The target is a MoaD/ThiS family protein from a Deltaproteobacteria bacterium, and the binder was a 74-residue helical minibinder.

Target sequence: MTVKAVLSALQFRKVLPHTERTLEISLPDNSTVKYVVQKLSEKVGIDIEELLKSKKVVIILKNRVLQYEEEADHKLSEGESLIFINPLIGG

Starting binder: MKKYSEEFIYRVAFKLVKYFVDDPEELKKNEDIGIQLINYYYKLVLKYKPEIEKRGMSEEEAVEFLIKIIEENA

A model of the two together, with the target as the first chain:
Amino acid sequence: MTVKAVLSALQFRKVLPHTERTLEISLPDNSTVKYVVQKLSEKVGIDIEELLKSKKVVIILKNRVLQYEEEADHKLSEGESLIFINPLIGG
Amino acid sequence: MKKYSEEFIYRVAFKLVKYFVDDPEELKKNEDIGIQLINYYYKLVLKYKPEIEKRGMSEEEAVEFLIKIIEENA
């Protein structure tokens, strides 16, 4: 399956060129959000899970903010987009 | 007399999307991602609309103000 990742948070912008901040990722079927976060972290050299757990970054999925601590095992569907962005309320 | 209409809010939100996403061609290719990003920044602009109005900010001043808030909390 294929999903798209958009790394819009400042933590990515300051260390990655723009060509590396919108990514398509091939994954096994039934891949979870946690698995994608792990594979993205390996690819870009940034500990994204730490950014999510510290609430410095949030994921938008299907036009809502995903609650990572509760939804890390959420199974992704073909063609979904995960948008990594700084939260509306600082921190 | 400044008019802080829905159009003003969308223009500020759109400029924030362009600032934080450096690939506008990718946004055109995936309209769903662009819509989600605009919706997210629209909510941010609405949150700060009272302060934008109180200070009489131009569109450009509002964009710079909100970028600064995001950067300070990153």

The site centred on a nonpolar strand surface formed by target V6, I60, I83 and I85, leading into a tail from N86 to G91. Target L10, R13 and R21 lay along one flank, and N63 along another. Every structure and outcome described here was computed, and none was tested in the laboratory. Each variant was made from the best design so far, the incumbent, and compared with it.

## Variant 1: F20Y+Q36N

F20Y+Q36N was predicted to bind worse than the starting design. Binder F20 had rested on target L10, while Q36 had lain against target I60, N63 and I83 and hydrogen-bonded to the N63 backbone. The variant could not be placed reliably, so a shorter amide falling out of reach and a hydroxyl intruding near leucine remained only possible explanations.

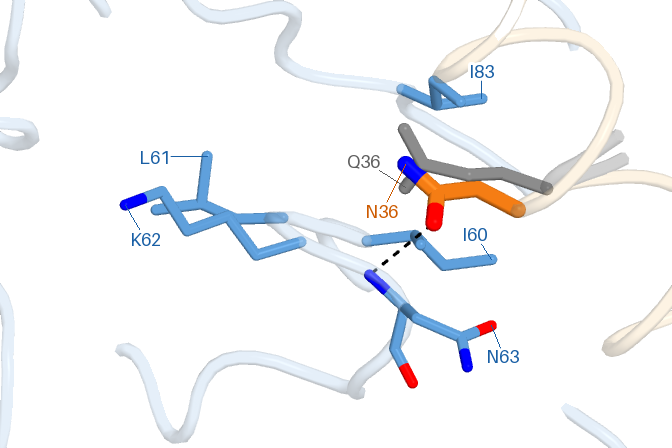
Q36N near target I60, N63 and I83, with the old side chain gray, the new one orange and target residues blue. Throughout, dashed lines are the polar contacts of just the one model drawn; some don't hold up in repeat predictions, and the text doesn't count them.

## Variant 2: Y40V+K43Y

Y40V+K43Y scored below the incumbent. Binder Y40 had covered target I60, I85, P87 and L88 and hydrogen-bonded to the tail's backbone, whereas K43 only grazed L88. No dependable binding geometry emerged. Valine was probably too small to replace the ring, though K43Y may have contributed.

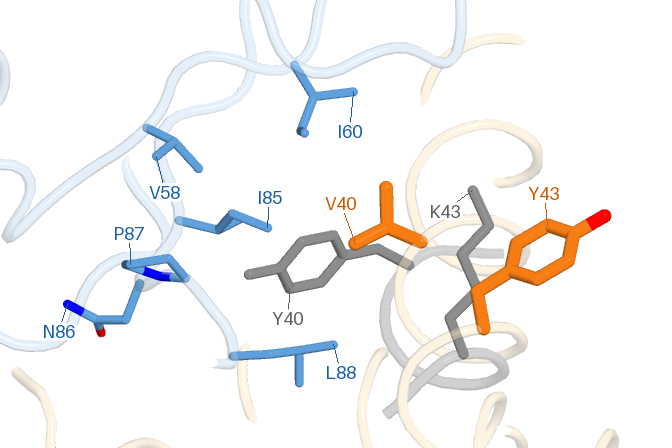
Y40V+K43Y beside target I60, I85, P87 and L88.

## Variant 3: Q36F+L37A

Predicted binding was far worse with Q36F+L37A. Both original side chains had touched target I83, and the variant's placement was uncertain. Phenylalanine could not supply glutamine's hydrogen bond to target N63, and alanine offered less nonpolar surface than leucine.

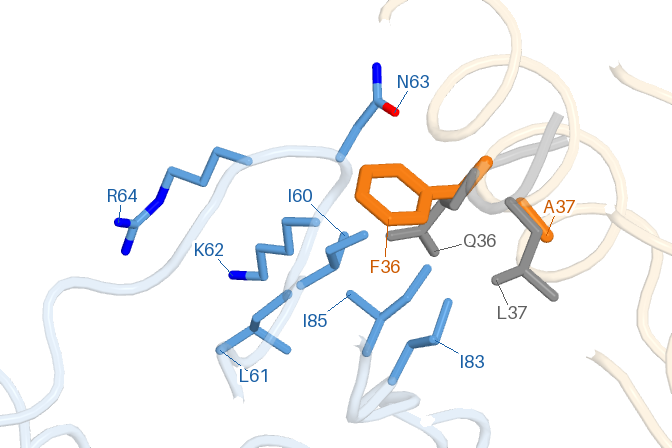
Q36F+L37A laid onto the earlier design's pose, near target I60, N63 and I83.

## Variant 4: N30R+A74R

N30R+A74R also fell below the starting design. Binder N30 had sat at the edge of target K4, and A74 against target L10. With no trustworthy model of the complex, one could only infer that arginine was unwelcome beside a lysine, too bulky beside the leucine, or both.

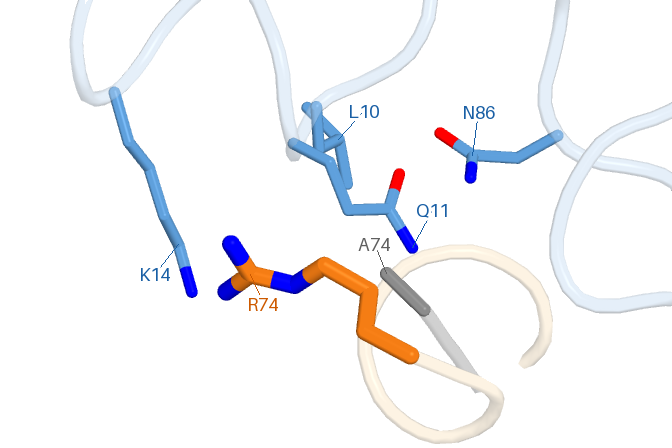
A74R near target L10, Q11 and K14.

## Variant 5: Y19H+N30F

Y19H+N30F scored level with the incumbent and was not kept. Binder H19 retained the backbone hydrogen bond to target R13 but lost tyrosine's packing against it, while F30 gained contact with target K4 and T22. The changes may have cancelled, or neither may have mattered much.

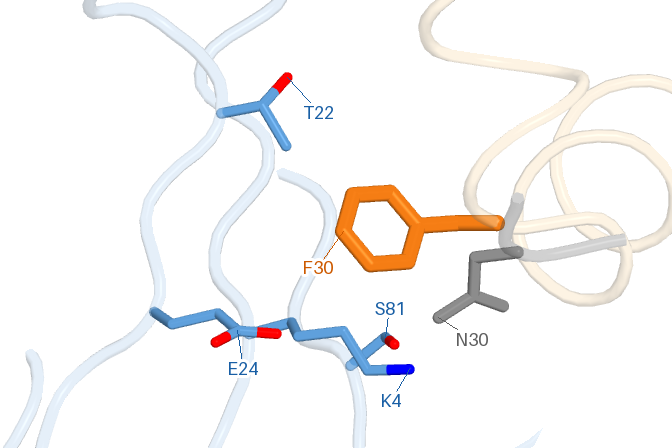
N30F beside target K4 and T22.

## Variant 6: Y19F+E31K

Y19F+E31K was predicted to bind better and became the incumbent. Like histidine, F19 kept the backbone hydrogen bond to target R13 without packing on it, as expected for a bond that needs no particular side chain. Binder position 31 had no steady contact before or after, so the contacts did not explain the gain.

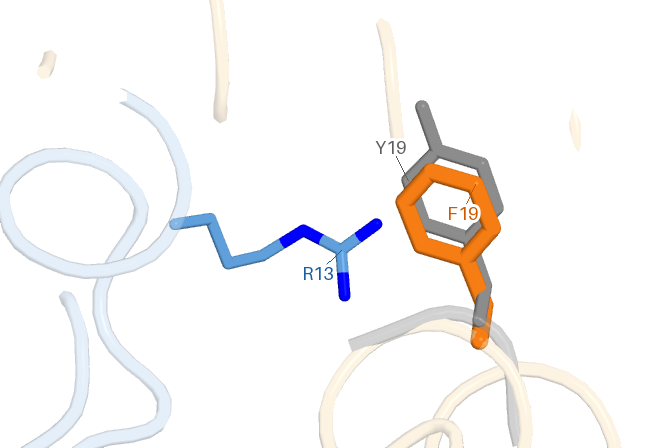
Y19F beside target R13.

## Variant 7: I70A+A74S

I70A+A74S scored below the new incumbent. Binder I70 had packed against target L10 and N86, but alanine only brushed L10 and L88; S74 stayed on L10. Binder Q36, Y40 and Y41 also lost contact with target I60, P87 and I85, respectively, suggesting that the interface had loosened beyond the substituted positions.

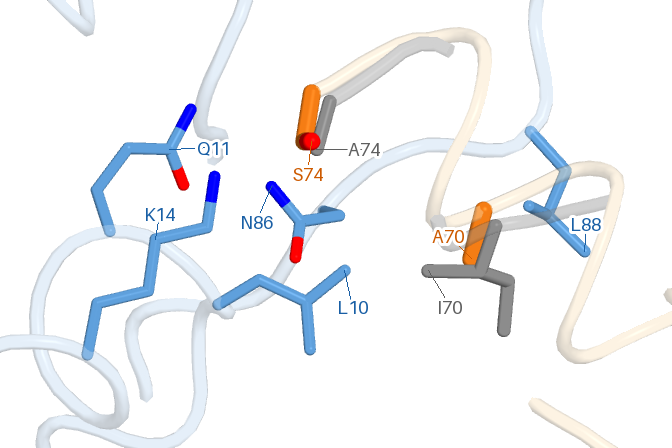
I70A+A74S near target L10, N86 and L88.

## Variant 8: V21F+L44G

V21F+L44G was predicted to bind far better, and both substitutions were carried forward. Binder V21 had scarcely reached target S8 and R21, whereas phenylalanine settled on target V6. Glycine gave up most of L44's contact with target L88, and binder Y48 now met that leucine. Binder Y40 traded its hydrogen bond to the target N86 backbone for one to I89, and Y41 lost its packing on I85. Added nonpolar burial and room for the tail were both plausible, inseparable causes.

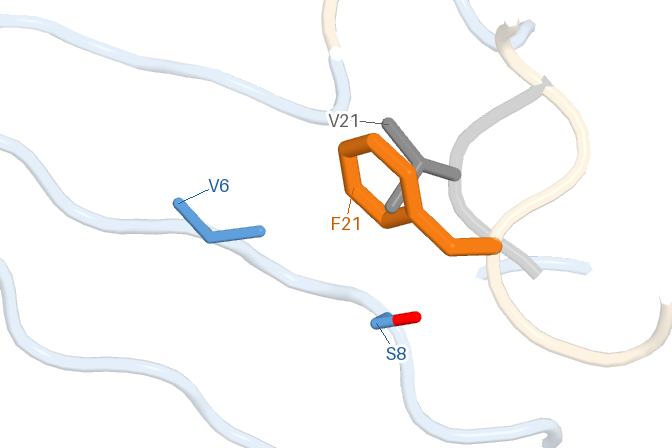
V21F beside target V6 and S8.

## Variant 9: Q36R+I70V

With Q36R+I70V, the design scored below the incumbent. Binder V70 preserved isoleucine's contacts with target N86 and L88. R36, however, kept only target I83, losing I60 and N63, and binder N39 lost its own hydrogen bond to N63. The losses pointed toward arginine as the likelier cause.

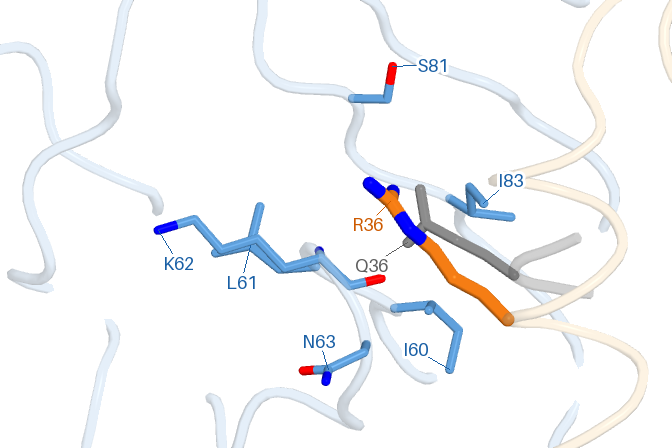
Q36R near target I60, N63 and I83.

## Variant 10: Y40E+K43R

Y40E+K43R was predicted to bind worse. Glutamate still reached target I60 and I85 but surrendered tyrosine's contacts with V65 and P87 through I89, including the hydrogen bonds. Binder position 43 went from marginal contact to none that persisted. A carboxylate probably suited this nonpolar surface poorly, since burying it means stripping away water.

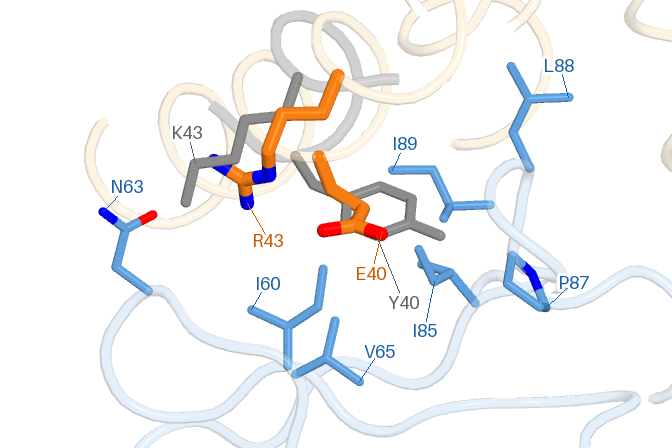
Y40E+K43R among target I60, V65, I85, P87 and L88.

## Variant 11: L37A+Y41V

L37A+Y41V left predicted binding about the same, and the incumbent stood. Binder A37 largely withdrew from target I83, while V41 packed on target L88, which tyrosine had only skimmed. Binder F20 shifted from target L10 to S8 and I85. This tolerance of L37A cast suspicion on Q36F in variant 3, although the backgrounds differed.

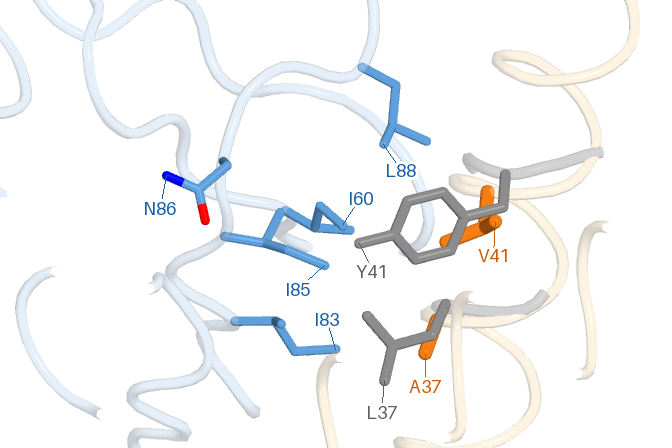
L37A+Y41V near target I83, I85 and L88.

## Variant 12: I33Y+G44I

I33Y+G44I scored far below the incumbent. Binder I33 had fitted against target V6 and I83, and G44 had lain at the fringe of target L88 and I89. The variant had no reliable placement. Either enlargement might have crowded the interface, though leucine had been accommodated at position 44 in the starting design.

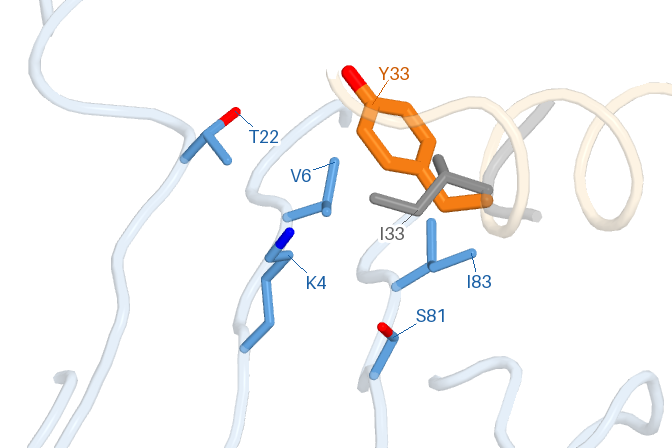
I33Y near target V6, S81 and I83.

## Variant 13: E26Q+L66F

E26Q+L66F made no appreciable difference to predicted binding and was set aside. Binder Q26 eased away from target T22, while F66 made fuller contact with target L88 than leucine had. Target I89 exchanged binder Y40 for Y48 as its partner, so contacts seemed to be redistributed without net benefit.

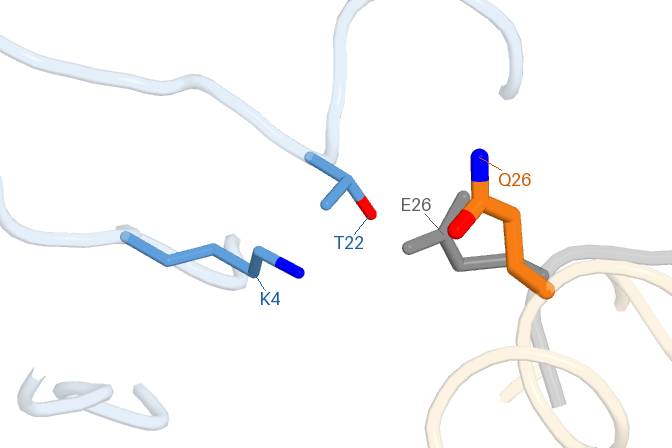
E26Q beside target K4 and T22.

## Variant 14: L37M+I70V

L37M+I70V scored above the incumbent and replaced it. Binder M37 lay on target I83 as leucine had, and V70 kept target N86 but lost L88. These contacts did not account for the improvement, although flexible methionine may have fitted the strand surface more comfortably. The result did strengthen the case against Q36R in variant 9, which shared I70V.

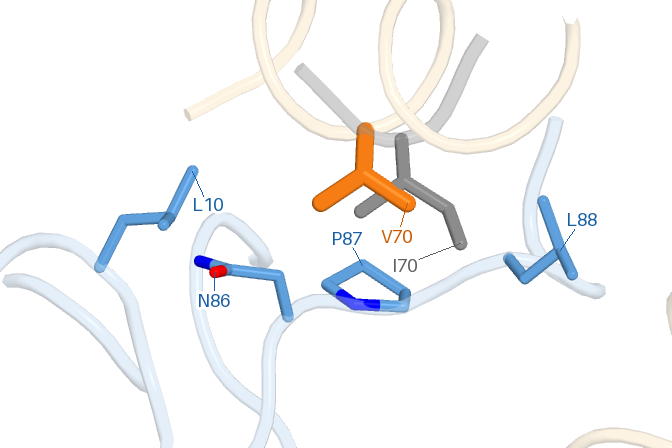
I70V near target L10, N86 and L88.

## Variant 15: L16H+Y48I

L16H+Y48I was predicted to bind far worse. Contacts at the substituted positions hardly changed: binder 16 still grazed target L88, and 48 still packed on it. Farther away, binder F20 lost its backbone hydrogen bond to target S8, F21 left V6 and E26 left T22. A polar histidine may have disturbed the binder's own packing, but Y48I could not be excluded.

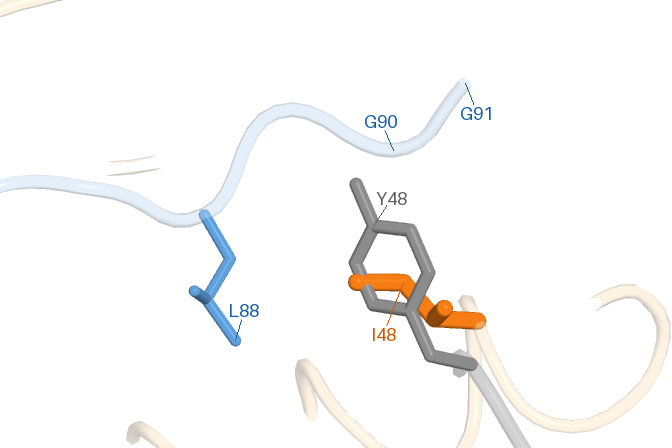
Y48I beside target L88, G90 and G91.

## Variant 16: K43R+E71M

K43R+E71M scored about the same as the incumbent, which was retained. Binder R43 just reached target N63, and M71 lay on target L10 as glutamate had. New hydrogen bonds from binder Y41 and Y48 to the tail's backbone brought no evident advantage. The apparent tolerance of K43R further implicated Y40E in variant 10.

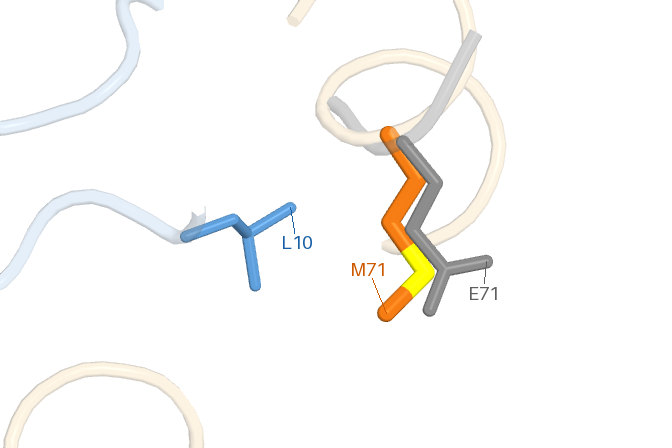
E71M beside target L10.

## Variant 17: D22H+K47Y

For D22H+K47Y, the prediction was worse binding. Binder D22 had formed salt bridges with target R13 and R21, which histidine exchanged for packing on H18. Y47 packed on target I89, which lysine had only approached. Losing a negative charge between arginines plausibly outweighed that added contact.

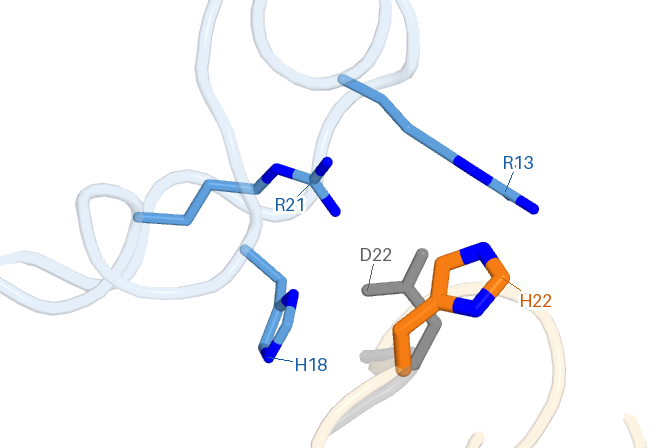
D22H among target R13, H18 and R21.

## Variant 18: Y40F+K47R

Y40F+K47R was predicted to bind better and was adopted. Binder F40 lost tyrosine's hydrogen bond to the target L88 backbone, but kept I60, V65, I85 and P87 and added V58 and N86. R47 hydrogen-bonded to the backbone of target L88 and G90, where lysine had made only glancing contact with the tail. The pair appeared to divide the work, the ring covering nonpolar surface and the guanidinium serving the backbone, though neither was tried alone.

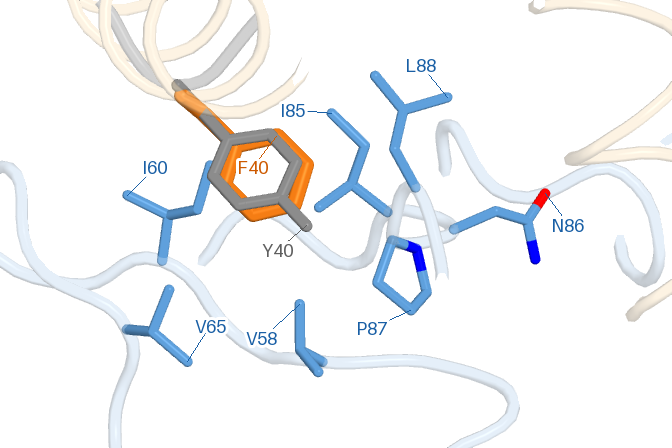
Y40F among target V58, I60, V65, I85 and P87.

## The resulting design

Variant 18 was the best overall, carrying Y19F, V21F, E31K, L37M, Y40F, L44G, K47R and I70V. It scored far above the starting design, and its interface was modelled with confidence.

Final binder: MKKYSEEFIYRVAFKLVKFFFDDPEELKKNKDIGIQMINFYYKGVLRYKPEIEKRGMSEEEAVEFLIKIVEENA

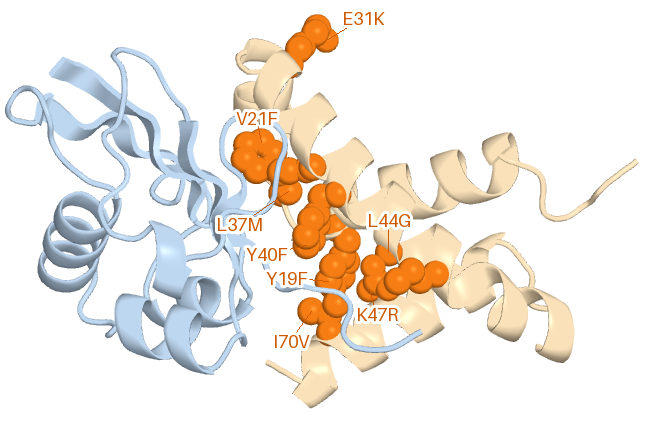
The final complex, target pale blue and binder pale orange, with side chains that differ from the start as orange spheres.

## What the target asks of a binder

The predictions favored nonpolar cover for the target's strands: an aromatic ring at binder 40 over target I60, V65 and I85, phenylalanine at 21 on V6, and isoleucine at 33 and methionine at 37 on I83. Binder F20 and V70 supplied nonpolar partners for target L10.

Around this core, they favored glutamine at binder 36 and asparagine at 39 for target N63, and aspartate at 22 for target R21. The target's tail was met by hydrogen bonds from binder Y41, R47 and Y48, with glycine at 44 apparently leaving it room.

Designs fared worse with a small or charged residue at binder 40, any tested replacement of Q36, histidine at 22 or alanine at 70, and far worse with I33Y+G44I or L16H+Y48I. Because all substitutions came in pairs, these preferences for individual positions remained inferences.